The surface covered by this antibody Fv was a mostly helical patch of HosA, a transcriptional regulator from Escherichia coli. Alanines and branched aliphatic side chains formed its middle, with charged residues and a short loop around the edge. Every structure and every effect on binding described here came from computational prediction, not from measurement.

The target sequence: MALRNKAFHQLRQLFQQHTARWQHELPDLTKPQYAVMRAIADKPGIEQVALIEAAVSTKATLAEMLARMENRGLVRREHDAADKRRRFVWLTAEGEKVLAAAIPIGDSVDEEFLGRLSAEEQELFMQLVRKMMNT

The starting heavy and light variable domains: VH: EVQLVQSGAEVKKPGSSVKVSCKASGGSFRSSFFSWVRQAPGQGLEWMGVIFPIKGETNYAQKFQGRVTITADESTSTAYMELSSLRSEDTAVYYCARSGTVIPALLYWGQGTLVTVSS VL: NFMLTQPHSVSESPGKTVTISCTRSSGSITDFSVQWYQQRPGSAPTTVIYENNQRPSGVPDRFSGSIDSSSNSASLTISGLKTEDEADYYCQSYGNSLTDEVFGGGTKLTVL

Here is the predicted structure of the unmutated complex.
């Protein structure tokens, strides 16, 4: 079977296509930054380490990302009074409004790909992905 | 490369209207903020309003509410600002300015359009 | 509803460092980003700092921005001053909405 027909090679190509469309439509925020901002909006004051899953990254890479976002005025962080290694994260007022503007754009990029599938196919696709992830 | 090219200078009479165009190239037009800022002779910068084309949302400075209309035409990648009931104190250079995308900070500025209101 | 206050003018010699302040009258300077615009005589403004301390492509690193929550202010710092830096400088930030833009009154920088 040629490499172009292997499932995970094709998934990599799909992710690259999605990233290219994302970078064109939303160059100001990477997909990990956007995901992290959404996770913070869902749980204001979320512990920093809990964002590793949303960012799909390492602890060190997440910490660098959050520091840059903080310097840009999008997030703020506070240490835990009892354990200064623990940090908690909020969106700033600007971060909240930036995220609100980004959501329709991010949804449009996702829909460009997901809209090629029927509702039943989308539901099945998500079930299959979760099954492969053992969740 | 992002560029903003505005329509040419205009001379208007009091009580009339002016519509200034701002043609954008490069980047994603529909997902950028477009602000209009004016500068009267010898004065500072004064914000007039903004449009976010993908949502069709506008917001205007209170001073211009009811006189200013900001629109966008995605098919031509052009933003417009129309100011009605012109008075001599509306004589100014009118700038359009554009964000990168969802970060509203203005990164790119048009060349400006002089509007002269004289009786 | 707030104001951004800048000094009317500043001056300094070539090669030196100047700092231009921008003080926010109400609301926290940390809640909304600060931008800085340069306007040379007869020209359109250009952006030299956005998101407090970010430089657009082509802006030299001798331009830097900072904010200070204790004084509720932002600063534009220009090191290694050159005669071409002589211009008007405006700070800008936002009110209760990202679309509620407010400009400072501007600072005339003279390079002697």
């Amino acid at each position: 079977m040629a490499l172009r027909n292997k499932a995970f090679h094709q998934l990599r190509q799909l992710f690259q296509q999605h990233t290219a469309r994302w970078q064109h439509e939303l160059p100001d925020l990477t997909k990990p930054q956007y995901a992290v901002m959404r996770a913070i909006a869902d749980k204001p004051g979320i512990e920093q380490v809990a964002l590793i899953e949303a960012a799909v990254s390492t602890k060190a890479t997440l910490a660098e990302m959050l520091a840059r976002m903080e310097n840009r005025g999008l997030v703020r962080r506070e240490h835990d009074a009892a354990d200064k290694r623990r940090r908690f994260v909020w969106l700033t007022a600007e971060g909240e409004k930036v995220l609100a503007a980004a959501i329709p754009i991010g949804d449009s990029v996702d829909e460009e790909f997901l809209g090629r599938l029927s509702a039943e196919e989308q539901e099945l696709f998500m079930q299959l992905v979760r099954k492969m992830m053992n969740t | 490369e992002v560029q903003l090219v505005q329509s040419g200078a205009e001379v208007k009479k009091p009580g009339s209207s002016v519509k200034v165009s701002c043609k954008a190239s490069g980047g994603s037009f529909r997902s950028s903020f477009f602000s209009w800022v004016r500068q009267a002779p010898g004065q500072g910068l004064e914000w007039m309003g903004v449009i976010f084309p993908i949502k069709g949302e506008t917001n205007y400075a209170q001073k211009f509410q009811g006189r200013v209309t900001i629109t966008a035409d995605e098919s031509t990648s052009t933003a417009y600002m129309e100011l009605s009931s012109l008075r001599s104190e509306d004589t100014a250079v009118y700038y359009c300015a554009r964000s990168g995308t969802v970060i509203p900070a203005l990164l790119y500025w048009g060349q400006g359009t002089l509007v002269t209101v004289s009786s | 509803n707030f104001m951004l206050t800048q000094p009317h003018s500043v001056s300094e010699s070539p090669g030196k460092t100047v700092t231009i302040s921008c003080t926010r009258s109400s609301g926290s300077i940390t809640d909304f980003s600060v931008q800085w615009y340069q306007q040379r005589p007869g020209s359109a403004p250009t952006t030299v700092i956005y998101e407090n301390n970010q430089r657009p492509s082509g802006v030299p690193d001798r331009f830097s921005g900072s904010i200070d929550s204790s004084s509720n202010s932002a600063s534009l710092t220009i090191s290694g001053l050159k005669t071409e830096d002589e211009a008007d400088y405006y700070c800008q930030s936002y009110g209760n909405s990202l679309t509620d833009e407010v400009f400072g009154g501007g600072t005339k920088l003279t390079v002697l």

Numbering runs sequentially along each chain and follows no antibody convention. At the start, the first two heavy CDRs lay across target Glu25, Ala101, Pro104 and Ile105, while CDR-H3 reached between the target's Leu26–Leu29 loop and the helix carrying its Val98 and Ala102. The light chain faced target Arg72, Glu94 and Lys97. Each design was made from the best one so far, the incumbent, and judged against it.

The first design carried heavy T101W, replacing a CDR-H3 threonine that rested on target Pro27 and hydrogen-bonded to target Asp28. Predicted affinity decreased, and the antibody could no longer be placed reliably. An indole was probably too bulky for this spot beside the loop.

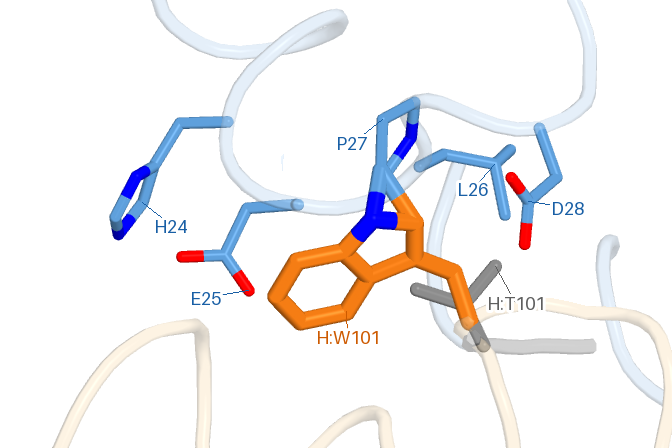
Heavy T101W beside target His24 through Asp28, with the old side chain in gray, the new one in orange and target residues in blue. Each close-up shows one of several predicted models, with close polar atoms joined by dashes; the text counts only contacts that most of the models share.

Heavy R30T, in CDR-H1, replaced an arginine that formed a salt bridge with target Glu25 and a hydrogen bond with target Ser108. The modelled interface was about as good as before, and the incumbent stayed. The threonine found no lasting partner, and the antibody shifted, bringing heavy Phe33 and Phe52 against target Lys97. Those new contacts may have offset the lost polar ones.

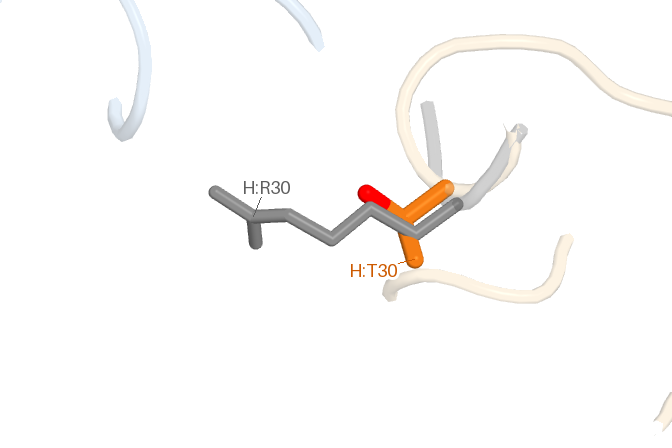
Heavy R30T, with the old binder superimposed on the new pose and no target residue near enough to draw.

In CDR-H2, heavy K55N shortened and neutralized a lysine lying against target Pro104. Predicted affinity decreased slightly, and the mutation was dropped. No dependable pose emerged, so it is only a guess that asparagine lacked the aliphatic length to cover the proline ring.

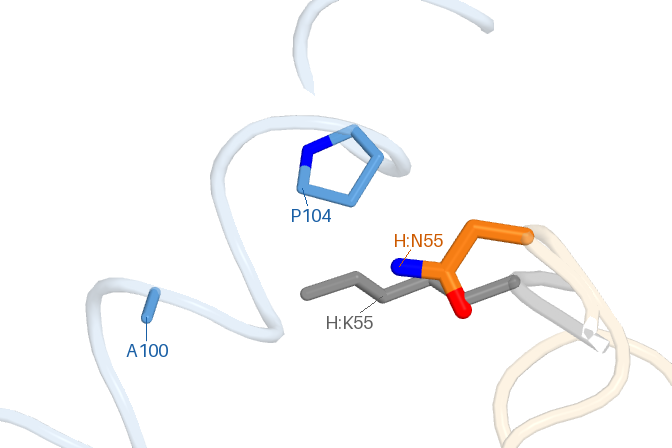
Heavy K55N near target Ala100 and Pro104.

The next design combined light D31Q in CDR-L1 with light S97K in CDR-L3. The aspartate shared a main-chain hydrogen bond with target Glu94, and the serine just grazed target Lys97. Predicted affinity was essentially unchanged, and neither mutation was kept. Light Gln31 added contacts with target Thr92 and Ala93, whereas light Lys97 held on to nothing. Meanwhile, heavy Val102 and Ile103 lost their backbone hydrogen bonds to target Asp28, so gains and losses may have cancelled.

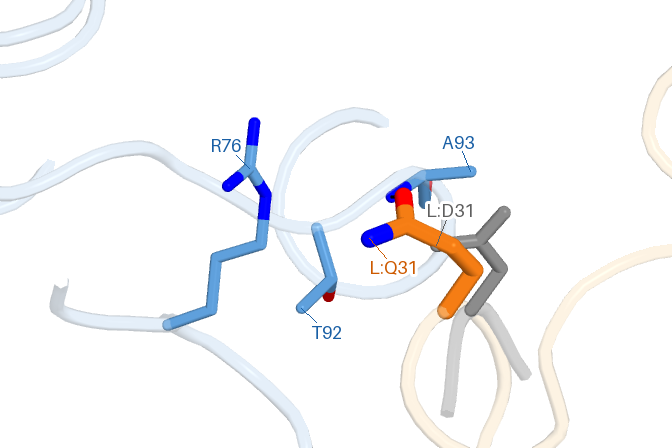
Light D31Q with target Arg76, Thr92 and Ala93.

Heavy F52I exchanged the CDR-H2 ring that sat on target Ala101 for a branched aliphatic group. The modelled interface deteriorated, leaving the pose uncertain and the incumbent in place. Since both residues are hydrophobic, the reach or flat face of phenylalanine was probably what mattered over so small a target side chain.

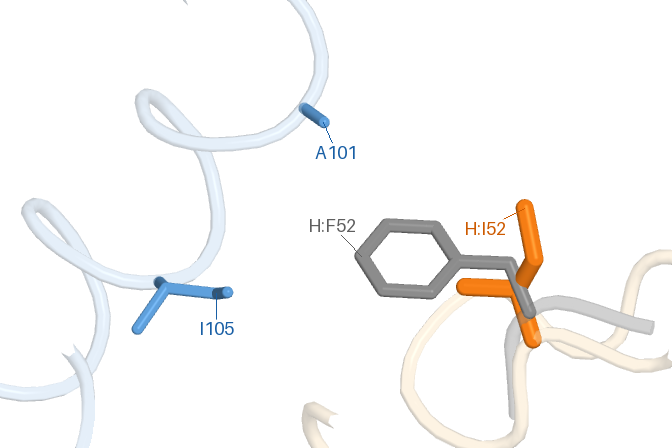
Heavy F52I opposite target Ala101 and Ile105.

Light F32L replaced a CDR-L1 phenylalanine that leaned on target Ala93 and Glu94. Predicted affinity increased, and this design became the incumbent. The leucine kept only the contact with target Glu94. Farther away, heavy Phe52 reached target Ile105, and CDR-H3 rearranged against target Asp28, giving up backbone hydrogen bonds. A smaller side chain may have let the Fv settle more comfortably, though the contacts do not clearly explain the gain.

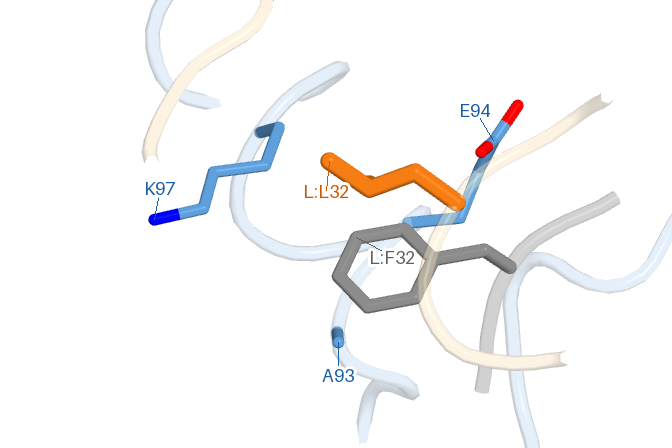
Light F32L alongside target Ala93, Glu94 and Lys97.

Heavy G100W and V102Y came together in CDR-H3, where the glycine brushed target Pro27 and the valine nestled among target Leu26, Ala101 and Ala102. The modelled interface deteriorated sharply, with no credible placement of the antibody, and both were discarded. Two large aromatics probably overfilled the space, although losing glycine's flexibility could also have hurt. Neither mutation could be blamed individually.

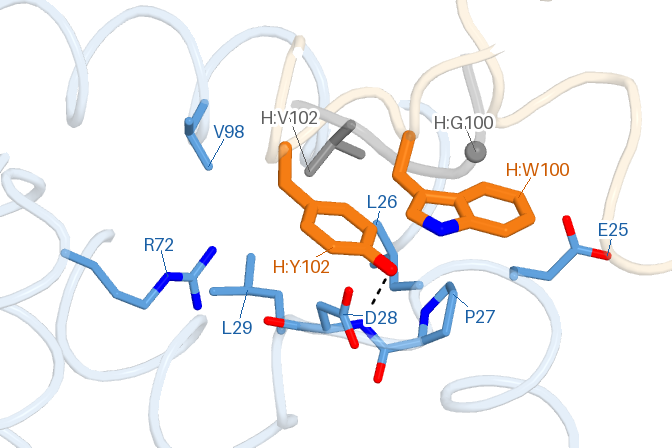
Heavy G100W and V102Y with target Glu25 through Leu29, Arg72 and Val98.

Heavy T58A trimmed a CDR-H2 threonine that had no persistent contact with HosA. Predicted affinity held level, and the incumbent stood. The alanine made no stable contact either, and despite some reshuffling around CDR-H3, the position appeared to contribute little.

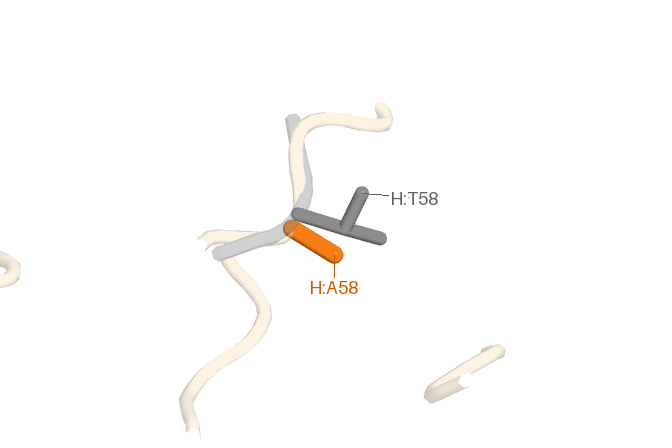
Heavy T58A, with no target residue close enough to be shown.

Another design paired heavy K55E with heavy T101V. The lysine still lay on target Pro104, and the threonine now both touched and hydrogen-bonded to target Asp28. The modelled interface improved, and both mutations entered the incumbent. Heavy Glu55 kept the proline contact despite the reversed charge. Heavy Val101 engaged target Ala101, Ala102 and Ile105, while heavy Val102 and Ile103 came to rest on target Asp28. Exchanging a hydroxyl for a methyl plausibly suited the nonpolar helix face, but the two mutations' contributions were not separated.

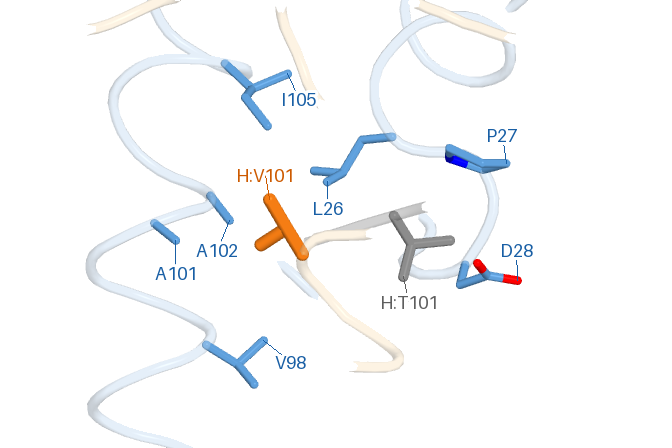
Heavy T101V among target Leu26, Asp28, Val98, Ala101, Ala102 and Ile105.

Light E51I changed a CDR-L2 glutamate that sat near target Glu94; its initial salt bridge with target Arg72 was no longer present in the incumbent. A large increase in predicted affinity followed, and the mutation was carried forward. The isoleucine lay against target Arg72, and heavy Val101 gained a contact with target Val98. The likely explanation was relief of repulsion between two carboxylates, together with nonpolar packing along the arginine side chain.

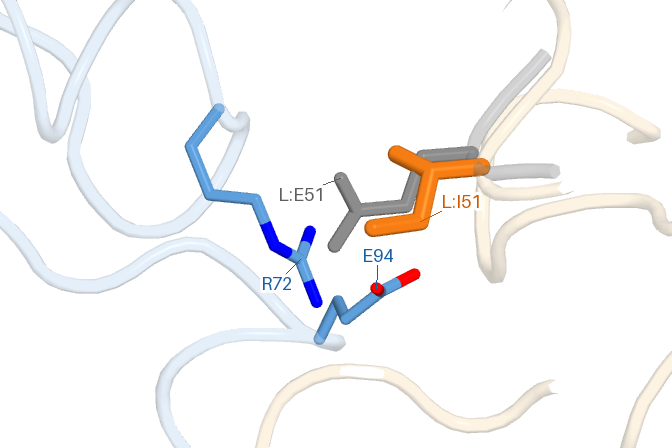
Light E51I with target Arg72 and Glu94.

Heavy F33L was then combined with light L32E. The CDR-H1 phenylalanine covered target Ala101, and the CDR-L1 leucine touched target Glu94 and Lys97. The modelled interface deteriorated, so the incumbent remained. Light Glu32 did form a salt bridge with target Lys97, but heavy Leu33 had no firm contact, and heavy Val101 lost target Leu26, Val98 and Ala102. The ion pair apparently failed to pay for the lost central packing, whichever mutation caused that loss.

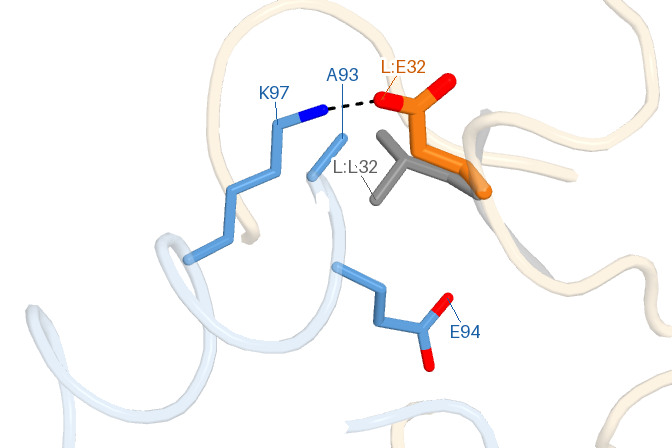
Light L32E near target Ala93, Glu94 and Lys97.

Heavy V101G removed the side chain that contacted target Leu26, Val98, Ala101, Ala102 and Ile105. Predicted affinity decreased steeply, no trustworthy pose remained, and the valine was retained. Glycine presumably left the hydrophobic patch uncovered and loosened the loop. This single mutation supported the importance of the valine itself.

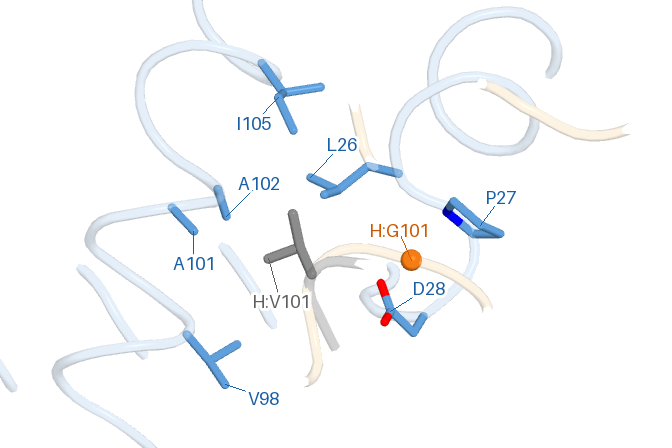
Heavy V101G between the target's Leu26–Asp28 loop segment and its Val98, Ala101, Ala102 and Ile105.

Heavy S31R and light D31H altered the first CDR of each chain. The serine hydrogen-bonded to target Glu25 and touched target Ile105, while the aspartate only skimmed target Ala93 and Glu94. The result was a severe deterioration of the modelled interface, and the pair was rejected. Arginine may not have fitted where serine had been tucked, but with an unreliable pose and two changes, the cause stayed open.

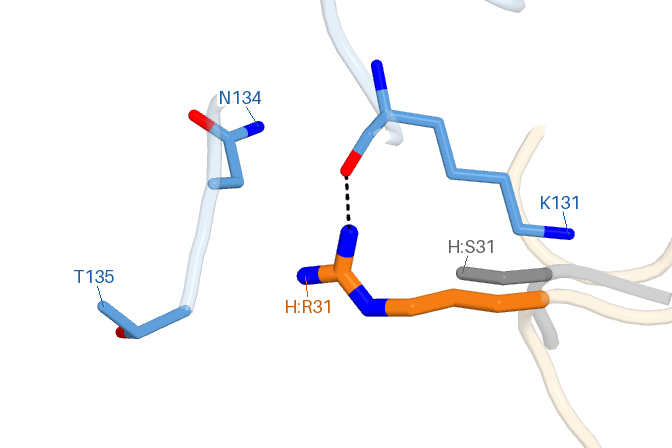
Heavy S31R, with the old binder superimposed on the new pose and target Lys131, Asn134 and Thr135 drawn.

Heavy V102Q replaced a CDR-H3 valine that by then rested on target Asp28 and hydrogen-bonded through its backbone to target Arg72. Predicted affinity decreased greatly, and the mutation was not adopted. The antibody's position was too uncertain to read contacts from. Glutamine could in principle make the same backbone bond, which suggested that valine's compact, branched shape mattered even among polar neighbours.

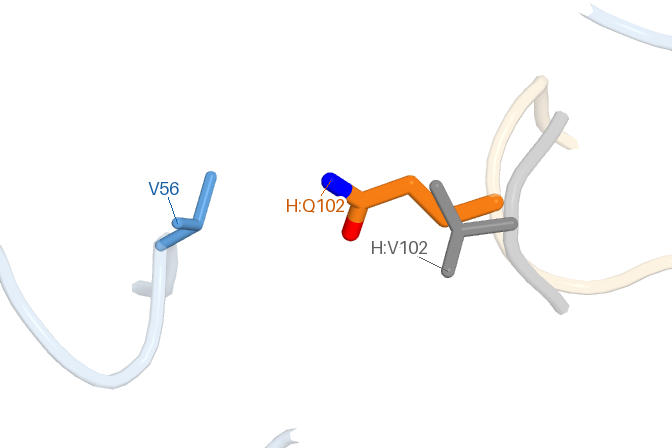
Heavy V102Q, with the old binder superimposed on the new pose and target Val56 drawn.

The best design overall carried heavy K55E and T101V with light F32L and E51I. Its interface was confidently modelled, and its predicted affinity was far higher than that of the start.

Its sequences: VH: EVQLVQSGAEVKKPGSSVKVSCKASGGSFRSSFFSWVRQAPGQGLEWMGVIFPIEGETNYAQKFQGRVTITADESTSTAYMELSSLRSEDTAVYYCARSGVVIPALLYWGQGTLVTVSS VL: NFMLTQPHSVSESPGKTVTISCTRSSGSITDLSVQWYQQRPGSAPTTVIYINNQRPSGVPDRFSGSIDSSSNSASLTISGLKTEDEADYYCQSYGNSLTDEVFGGGTKLTVL

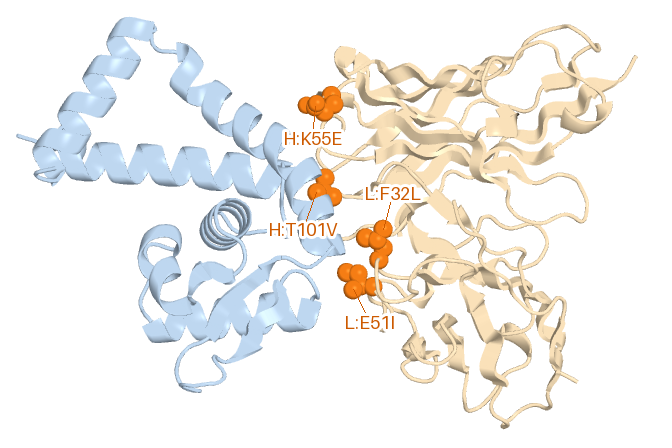
The whole final complex, with HosA in pale blue, the antibody in pale orange and the side chains that differ from the start as orange spheres.

On this face of HosA, the predictions favored a compact hydrophobic centre. Heavy position 101 did best with valine, set against target Leu26, Val98, Ala101, Ala102 and Ile105, followed by heavy Val102 and Ile103 over target Asp28. Phenylalanine was preferred at heavy 52, and possibly at heavy 33, which was changed only in a pair. At heavy 55, a long side chain of either charge could cover target Pro104. On the light chain, the predictions favored aliphatic residues against the charged rim: leucine at 32 and, especially, isoleucine at 51. Heavy Ser28, Arg30 and Ser31 supplied polar contacts to target Glu25, although the arginine was replaceable in the starting design.

The predictions argued against an acid at light 51 near target Glu94, against large aromatics in heavy 100–102, and against glycine at heavy 101 or glutamine at heavy 102. Extra hydrogen bonds or a salt bridge at the rim brought no predicted benefit when central contacts were lost along the way.